# Shaping a minibinder against a Veillonella DUF600 protein

The surface this binder covers combined the edge of a β-sheet, a neighboring helix rich in nonpolar side chains, a leucine-bearing loop and a more polar helix near the end of the chain. It belonged to a DUF600 family protein from Veillonella, and the 76-residue minibinder lay across it with a strand and two helices. All structures and binding outcomes here were computed, and none was measured in an assay.

Target sequence: MKNVLKNIFRKTKKEIDSSEVDNTAQEDLLNKESLDVDMEAWHTHTNDLIKQSATVLYQMIDSEDWDVMLLHGVPTEESVDCRFYYINLEGTVYSGQLLSNPGINLDNYIEGTMDMAQCIRALYMHFKSGKMQTPSSITITVTNEGKVEVNLGYDEGISDTNSYFEAYEINKFTHLIK

Starting binder: MKKLKSISFRFKFKNFEKAKESFEKFLEALDKGDYDEIKNLKEEGYFIPYLPYDGEEEELKFLEELREIIKKIRKK

Structure prediction before any mutation:
Amino acid sequence: MKNVLKNIFRKTKKEIDSSEVDNTAQEDLLNKESLDVDMEAWHTHTNDLIKQSATVLYQMIDSEDWDVMLLHGVPTEESVDCRFYYINLEGTVYSGQLLSNPGINLDNYIEGTMDMAQCIRALYMHFKSGKMQTPSSITITVTNEGKVEVNLGYDEGISDTNSYFEAYEINKFTHLIK
Amino acid sequence: MKKLKSISFRFKFKNFEKAKESFEKFLEALDKGDYDEIKNLKEEGYFIPYLPYDGEEEELKFLEELREIIKKIRKK
């Protein structure tokens, strides 16, 4: 992990400290009756996992021509499915699942793919430990300005992975004007 | 938006070390063109590649195309 990770950690930490992270999961925790979860430690660990996830996602792209990066994970008790994407400065969407796309960091592809799955797993287990409603999807979004967002999805059962991701991609990226 | 040729992966966390090993074996098998090993890894279920096609014949054709892309990229 080189100077790029150091820069991401610096940016991510600063943005997380001042950012408007979607905290739906934290609000649900606060509505629960007394829990054995240490709220300050739980919050600190949440932020650490988010920063780690953003770092791993950043390492999957070796282009400077990017505006937004996304990691979309679909965790269950037993498995994780992940896909990642970036949007360049012209608004073009590149899927990380299409290995011929420019800017995909092929040198890190094997390790980074496994690390992304592990990051989503860790977030899933962390939210579950807070006795929250278990998310069916977790999205990490990193902007060129260093902002990191986390969005949790609560869909009814996901029965077919390819159909789910195709619908997700259409819904998520059709808002970008051609 | 029409989906282009793509691949994605499921990792099973019941035995994540085996899932990682299977992913590495999958990529090695692609590089060698060992499609029987790819089929075996898929059947073991620790690591599941998702391909854009249904049916065994179309899946094999896609894997051959994917292998050529990976060979070009890895040899650069």

A script chose the changes, applying each set to the best design so far, which also served as the comparison. Changed residues always belong to the binder, and the residues they touch belong to the target.

Design 1 put tyrosine in place of Phe11 and glutamate in place of Lys12. Phe11 had paired its backbone with the target's Val80 and packed against Thr113, Met114 and Ala117, while Lys12 rested on Ser79. The pair was predicted to weaken binding, and no reliable pose emerged. A hydroxyl may suit that largely nonpolar patch poorly, or the new negative charge may have been unwelcome near the target's Glu78.

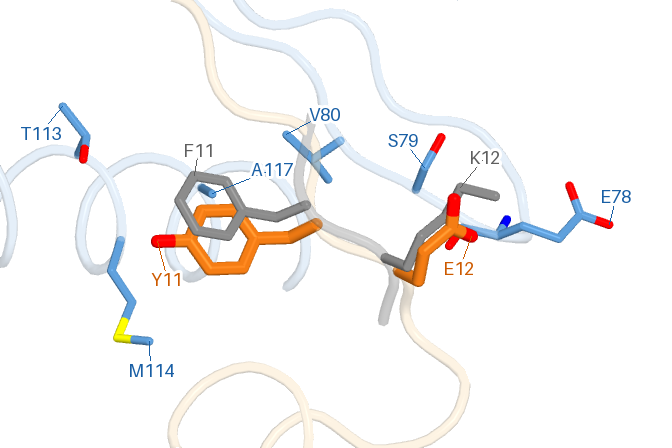
Tyrosine in place of Phe11 and glutamate in place of Lys12, with old side chains gray, new ones orange, and target residues, including Ser79, Val80 and Met114, blue. The close-ups each come from a single predicted structure, whose polar contacts are dashed; the discussion ignores those that don't recur across predictions.

Design 2 had leucine in place of Phe11, the ring lying against the target's Met114 and Ala117, and proline in place of Glu24, which grazed Ile110 and Met114. It scored below the starting design, with no dependable model of the complex. Leucine fills less space than phenylalanine, and proline tends to break a helix such as the one holding position 24, so either could have been responsible.

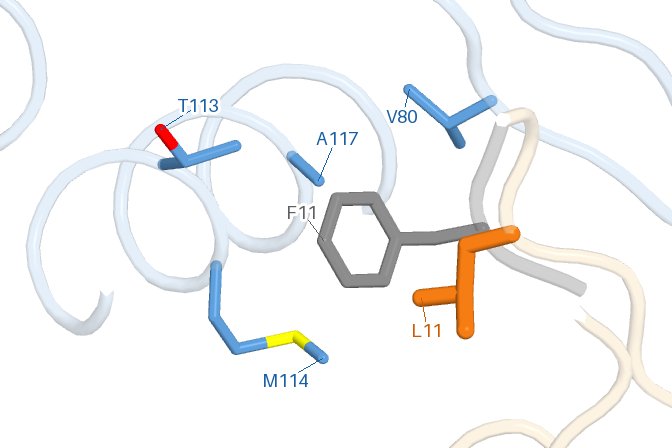
Leucine in place of Phe11, with target residues Val80, Thr113, Met114 and Ala117.

Design 3 introduced methionine in place of Lys5, valine in place of Ile7 and tryptophan in place of Phe23. Lys5 had brushed the target's Leu98, Ile7 had made a backbone hydrogen bond with Gln97, and Phe23 had covered Ile110, Thr113 and Met114. Predicted affinity fell, and the binder's placement was uncertain. Tryptophan may have been too bulky between the two helices.

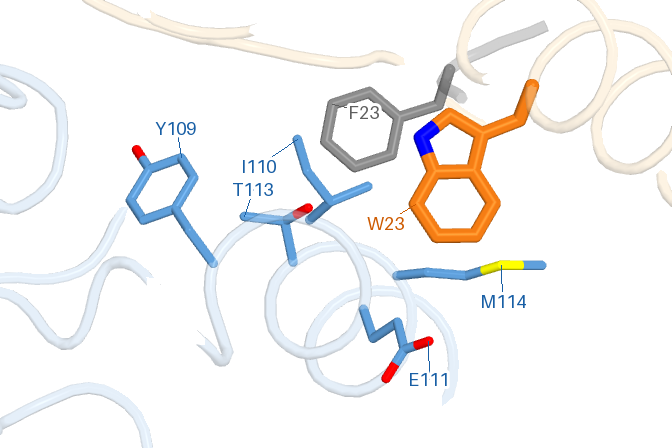
Tryptophan in place of Phe23, with target residues including Ile110, Thr113 and Met114.

Design 4 used glutamine in place of Leu27, tryptophan in place of Tyr50 and valine in place of Ile70. The old residues had respectively packed on the target's Ile110, packed on Thr161 and skimmed Leu99. The changes were predicted to impair binding and yielded no trustworthy pose. Trading a nonpolar partner of Ile110 for a polar amide was one plausible cost.

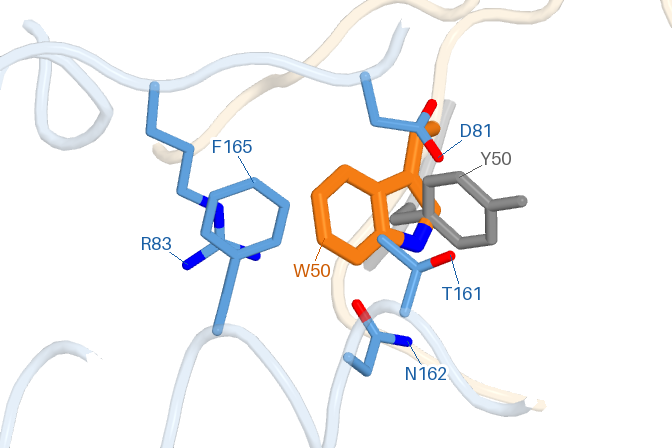
Tryptophan in place of Tyr50, with target residues including Thr161, Asn162 and Phe165.

Design 5 carried histidine in place of Lys20, alanine in place of Glu24 and histidine in place of Leu51. Lys20 had leaned on the target's Met114, Glu24 had lightly touched it, and Leu51's backbone had hydrogen-bonded to Asn162. The modelled interface deteriorated, leaving no clear pose from which to read a cause.

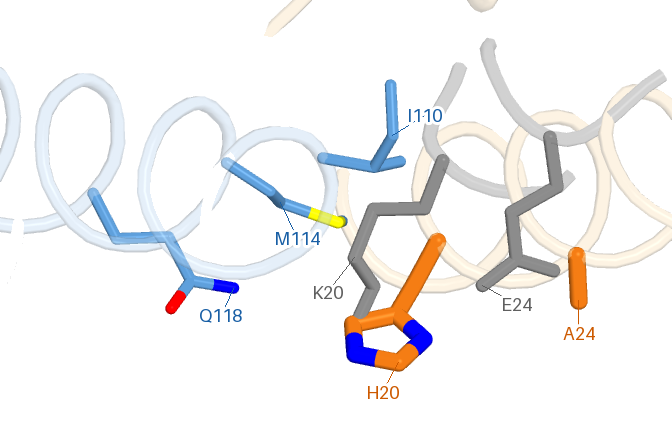
Histidine in place of Lys20 and alanine in place of Glu24, with target residues Ile110, Met114 and Gln118.

Design 6 put arginine in place of Lys12, which lay on the target's Ser79, and leucine in place of Phe13. That phenylalanine had bonded to Glu78 through the backbone and packed among Ser79, Val80, Ala117, Gln118 and Arg121. Binding was predicted to weaken, and the complex could not be modelled reliably. Short, branched leucine may have fitted this pocket poorly, though arginine was not tested separately.

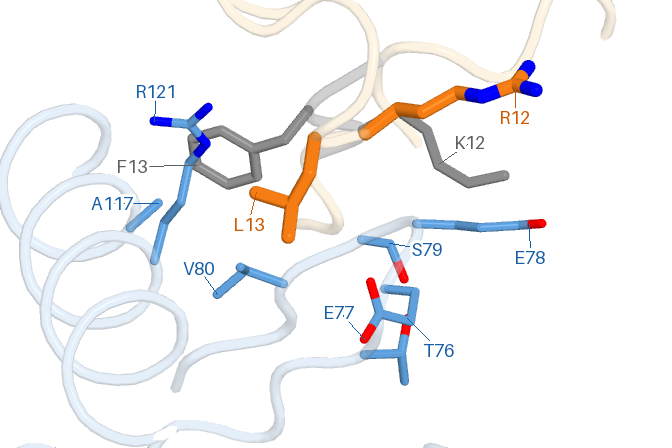
Leucine in place of Phe13 and arginine in place of Lys12, with target residues including Glu78, Ser79, Ala117 and Arg121.

Design 7 had threonine in place of Ser8, which touched and hydrogen-bonded to the target's Arg83, and methionine in place of Phe13, in the pocket by Ala117. Predicted affinity rose sharply, and this became the best design so far. Thr8 kept the hydrogen bond and added packing on the target's Asp81, Thr161 and Phe165, while Met13 retained phenylalanine's partners. The binder's Ser6 also gained a hydrogen bond to the target's Ser95. Threonine's extra methyl and preference for strands may have helped, as may methionine's flexibility, but the credit belonged to the pair.

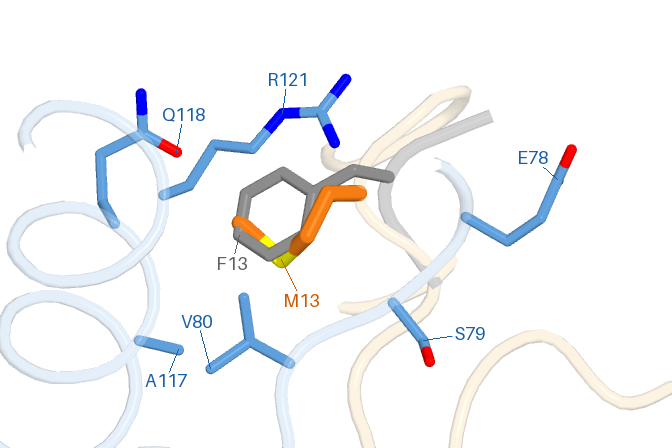
Methionine in place of Phe13, with target residues including Val80, Ala117, Gln118 and Arg121.

Design 8 introduced leucine in place of Phe11, phenylalanine in place of Met13 and tyrosine in place of Ile73. The first two positions had bridged the target's edge strand and adjacent helix, and Ile73 had packed on Leu106, Tyr109 and Ile110. It scored far below design 7 and had no credible pose. Reshaping three nonpolar contacts at once probably spoiled the fit.

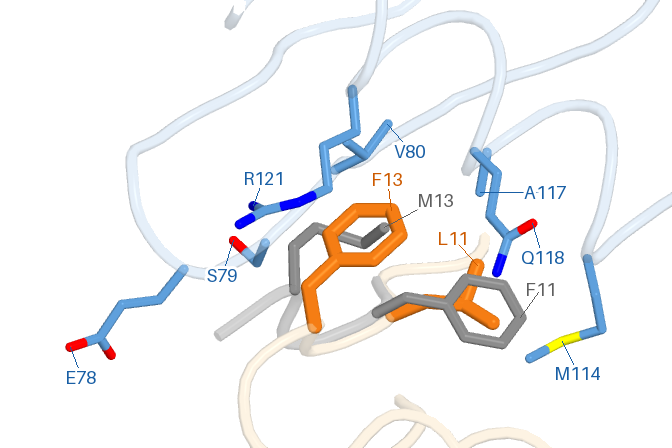
Phenylalanine in place of Met13 and leucine in place of Phe11, with target residues including Val80, Met114, Ala117 and Arg121.

Design 9 used valine in place of Leu4 and methionine in place of Phe16. Leu4 had nestled against the target's Tyr85, Val93 and Glu169, and Phe16 against Met114 and Gln118. The changes were predicted to weaken binding greatly, and no convincing complex formed in the model. Both side chains shrank, so the loss may have reflected thinner packing at either site.

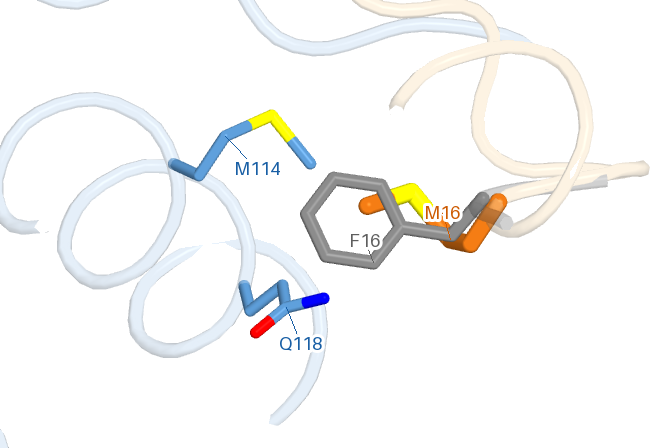
Methionine in place of Phe16, with target residues Met114 and Gln118.

Design 10 carried proline in place of Ile7, tyrosine in place of Phe9 and glutamine in place of Leu66. Ile7's backbone had bonded to the target's Gln97, Phe9 had paired with Cys82 and packed on Thr113, and Leu66 had no lasting contact. The modelled interface improved, and all three were carried forward. Pro7 packed on the target's Gln97 and Leu98, Gln66 reached Leu99, and Tyr9 kept its contacts while adding packing on Gln97 and a hydrogen bond to Tyr109. A stiffer loop and a hydroxyl with a ready partner were both plausible contributors.

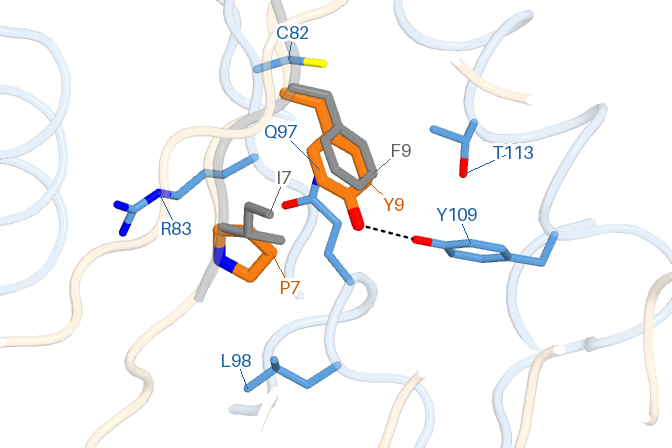
Tyrosine in place of Phe9 and proline in place of Ile7, with target residues including Cys82, Gln97, Leu98 and Tyr109.

Design 11 put phenylalanine in place of Pro7, leucine in place of Phe11 and tryptophan in place of Leu27. The old residues had covered, in turn, the target's Gln97 and Leu98, its helix around Met114, and Ile110. Predicted affinity fell steeply. Phe7 exchanged packing for backbone bonds to Gln97, Leu11 lost Thr113 and Ala117, and Trp27 spread onto Leu99 and Tyr109. The binder's Tyr9 also lost its backbone bond to the target's Cys82, suggesting that tryptophan's wider reach could not offset a loosened strand.

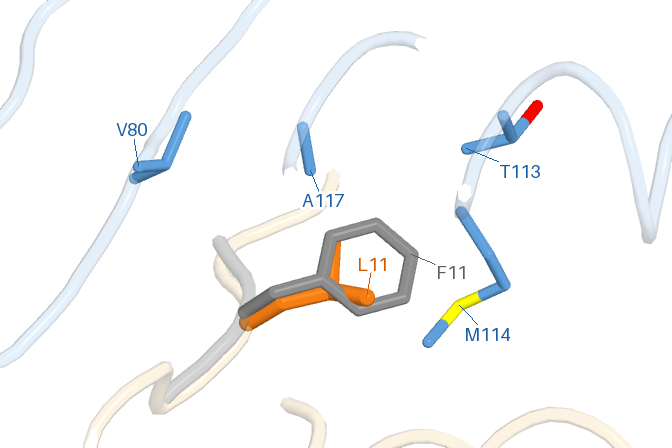
Leucine in place of Phe11, with target residues Val80, Thr113, Met114 and Ala117.

Design 12 had isoleucine in place of Tyr50, which lay on the target's Thr161, and valine in place of Ile73, which touched Leu106, Tyr109 and Ile110. The pair was predicted to strengthen binding, making this the best design so far. Ile50 stayed on Thr161, Val73 kept only Leu106, and the binder's Ile70 settled onto the target's Leu99. The contacts did not readily explain the gain, though smaller side chains may have eased the fit.

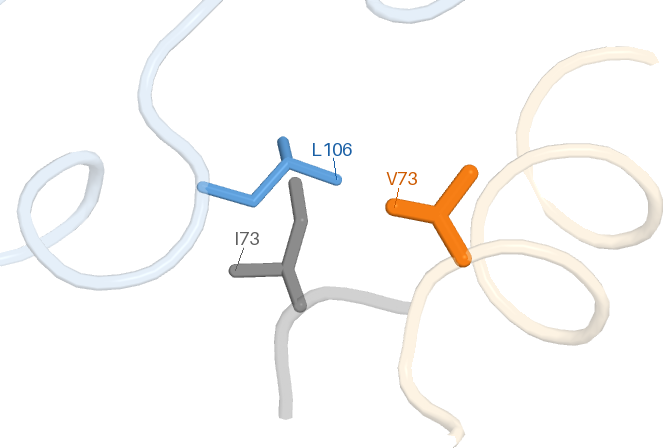
Valine in place of Ile73 beside the target's Leu106, with the old binder laid onto the new pose.

Design 13 introduced asparagine in place of Lys12, leucine in place of Phe23 and valine in place of Ile69. Lys12 had only grazed the target's Glu78 and Ser79, Phe23 had packed on Ile110, Thr113 and Met114, and Ile69 on Leu99 and Ser100. Predicted affinity was essentially unchanged, so design 12 stayed. Leu23 kept the same partners, Val69 lost Leu99, and Asn12 remained peripheral. Position 23 apparently could manage without an aromatic ring.

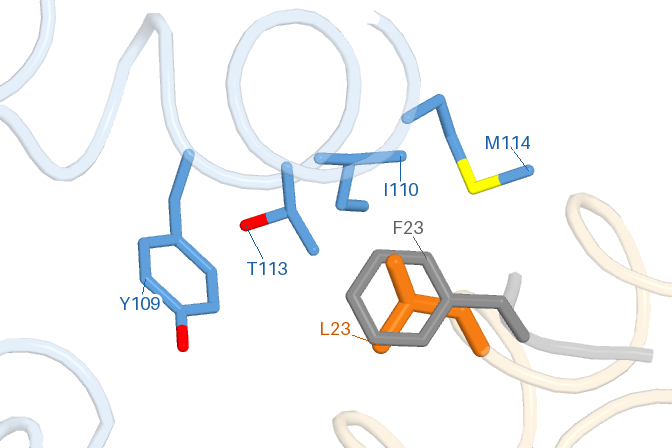
Leucine in place of Phe23, with target residues Tyr109, Ile110, Thr113 and Met114.

Design 14 used glutamate in place of Pro7, tryptophan in place of Phe11 and valine in place of Lys20. Pro7 had rested on the target's Gln97 and Leu98, and the other two had shared Met114. The modelled interface deteriorated severely, with no reliable pose. Tryptophan may have overfilled the space beside the target's helix, although the other changes could also have contributed.

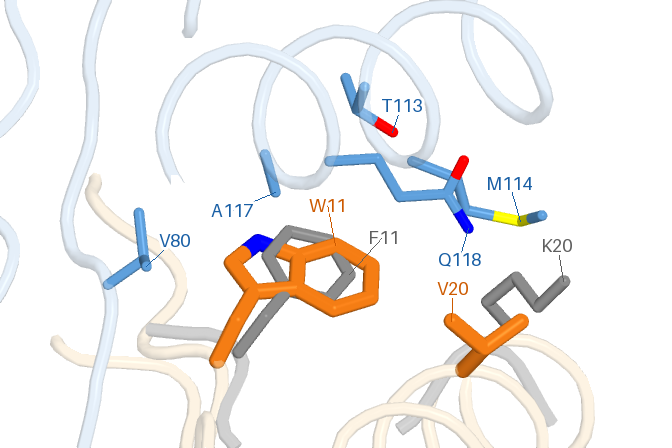
Tryptophan in place of Phe11 and valine in place of Lys20, with target residues including Val80, Met114 and Ala117.

Design 15 carried glutamate in place of Pro7, the partner of the target's Gln97 and Leu98, and asparagine in place of Lys14, which skimmed Glu77, Glu78 and Arg121. It scored below design 12. Glu7 made a backbone hydrogen bond to Gln97 but gave up proline's packing, and Asn14 merely brushed Glu78. A floppier loop, or less positive charge beside the target's glutamates, could have accounted for the drop.

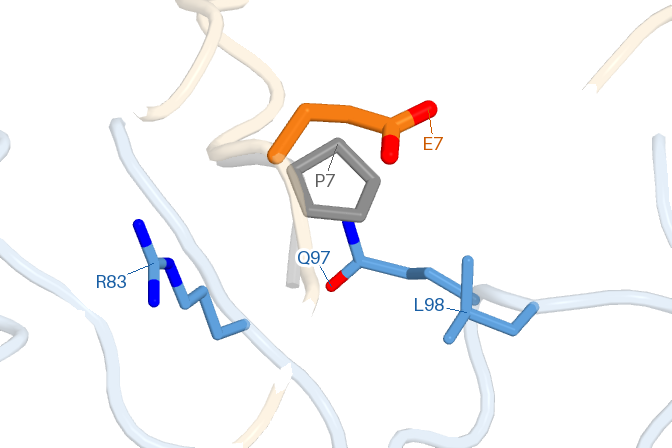
Glutamate in place of Pro7, with target residues Arg83, Gln97 and Leu98.

Design 16 put glutamate in place of Arg10, arginine in place of Lys14 and glutamine in place of Leu51. Arg10 had formed a salt bridge with the target's Asp81 and a hydrogen bond to Thr161. Lys14 had sat loosely by Glu78, and Leu51's backbone had bonded to Asn162. The set was predicted to impair binding severely, and the pose became uncertain. Charge reversal was the likeliest cause, since Glu10 would be expected to repel Asp81.

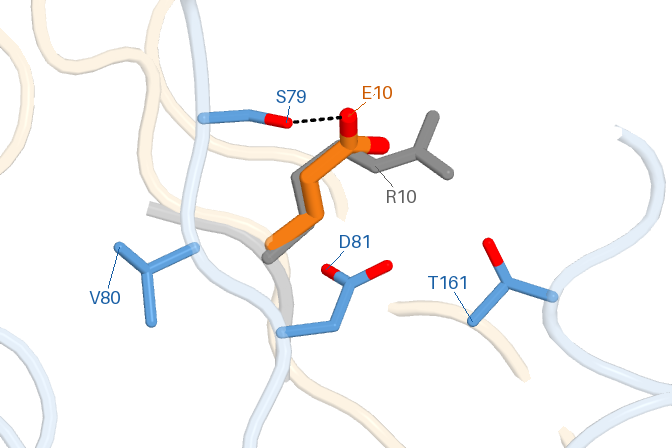
Glutamate in place of Arg10, with target residues Ser79, Val80, Asp81 and Thr161.

Design 17 had histidine in place of Lys14, at the fringe near the target's Glu77 and Glu78, and isoleucine in place of Phe62, which packed on Leu98. Predicted affinity fell. His14 only grazed Glu78, and Ile62 made no lasting contact, though the binder's Gln66 gained a hydrogen bond to the backbone of the target's Gln97. Uncovering Leu98 or losing lysine's charge may have outweighed that bond.

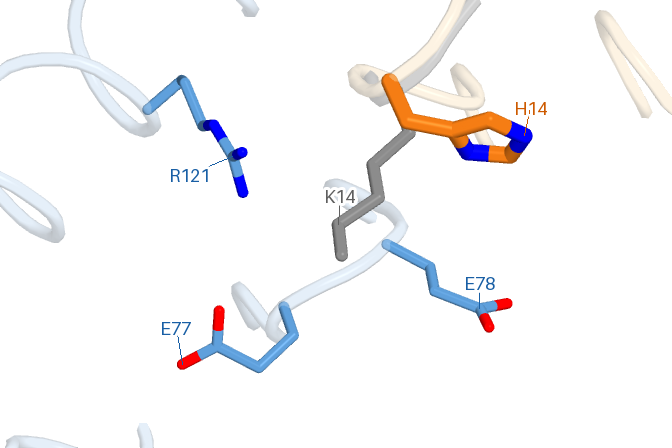
Histidine in place of Lys14, with target residues Glu77, Glu78 and Arg121.

Design 18 introduced phenylalanine in place of Met13, valine in place of Pro52 and arginine in place of Lys76. Met13 had filled the pocket by the target's Ala117, Pro52 had brushed Arg83 and Asn162, and Lys76 had no regular partner. Binding was predicted to weaken. Phe13 matched methionine's contacts, Val52 packed on Asn162 and Arg76 reached Asp107, but the binder's Tyr9 lost its hydrogen bond to the target's Tyr109. That loss may have mattered more than the new contacts at the rim.

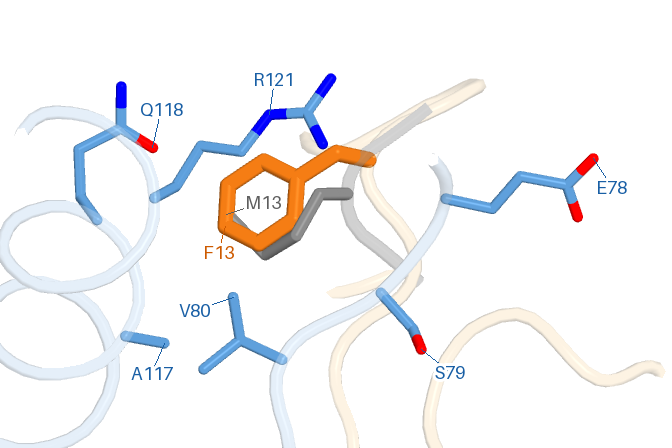
Phenylalanine in place of Met13, with target residues including Val80, Ala117, Gln118 and Arg121.

Design 12 was the best overall, with a confidently modelled interface and predicted binding far above the start. It carried Thr8 and Met13 from design 7, Pro7, Tyr9 and Gln66 from design 10, and its own Ile50 and Val73.

Final binder: MKKLKSPTYRFKMKNFEKAKESFEKFLEALDKGDYDEIKNLKEEGYFIPILPYDGEEEELKFLEEQREIIKKVRKK

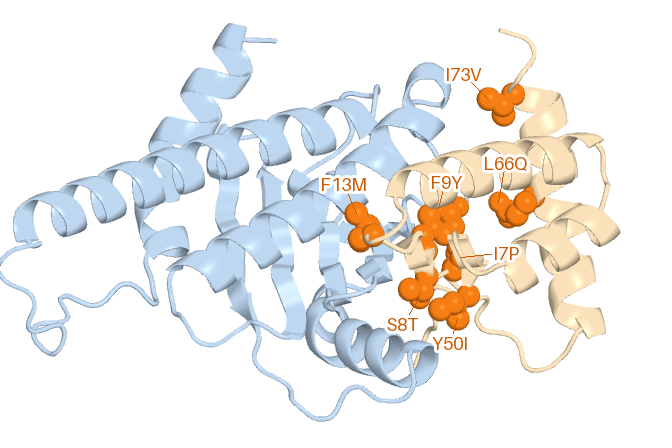
The whole final complex, with the target pale blue, the binder pale orange and the side chains that differ from the start as orange spheres.

For this target, the predictions favored a binder strand whose backbone paired with the target's Glu78, Val80 and Cys82. Along it and its flanking loops, they favored proline at position 7 against Gln97 and Leu98, threonine at 8 by Arg83, tyrosine at 9 bonding to Tyr109, arginine at 10 facing Asp81, phenylalanine at 11 on Thr113, Met114 and Ala117, and methionine at 13 in the adjoining pocket.

Around that strand, the models favored nonpolar cover: the binder's Leu4 on the target's Tyr85 and Val93, Phe16 on Met114, phenylalanine or leucine at 23 and Leu27 on Ile110, and Phe62 on Leu98. Compact, branched side chains appeared to suit positions 50 and 73.

The predictions argued against a negative charge opposite the target's Asp81, against replacing the binder's Phe11 or Pro7, and against adding tryptophan at the interface positions tried. Because every design combined changes, these preferences remained inferences about individual residues.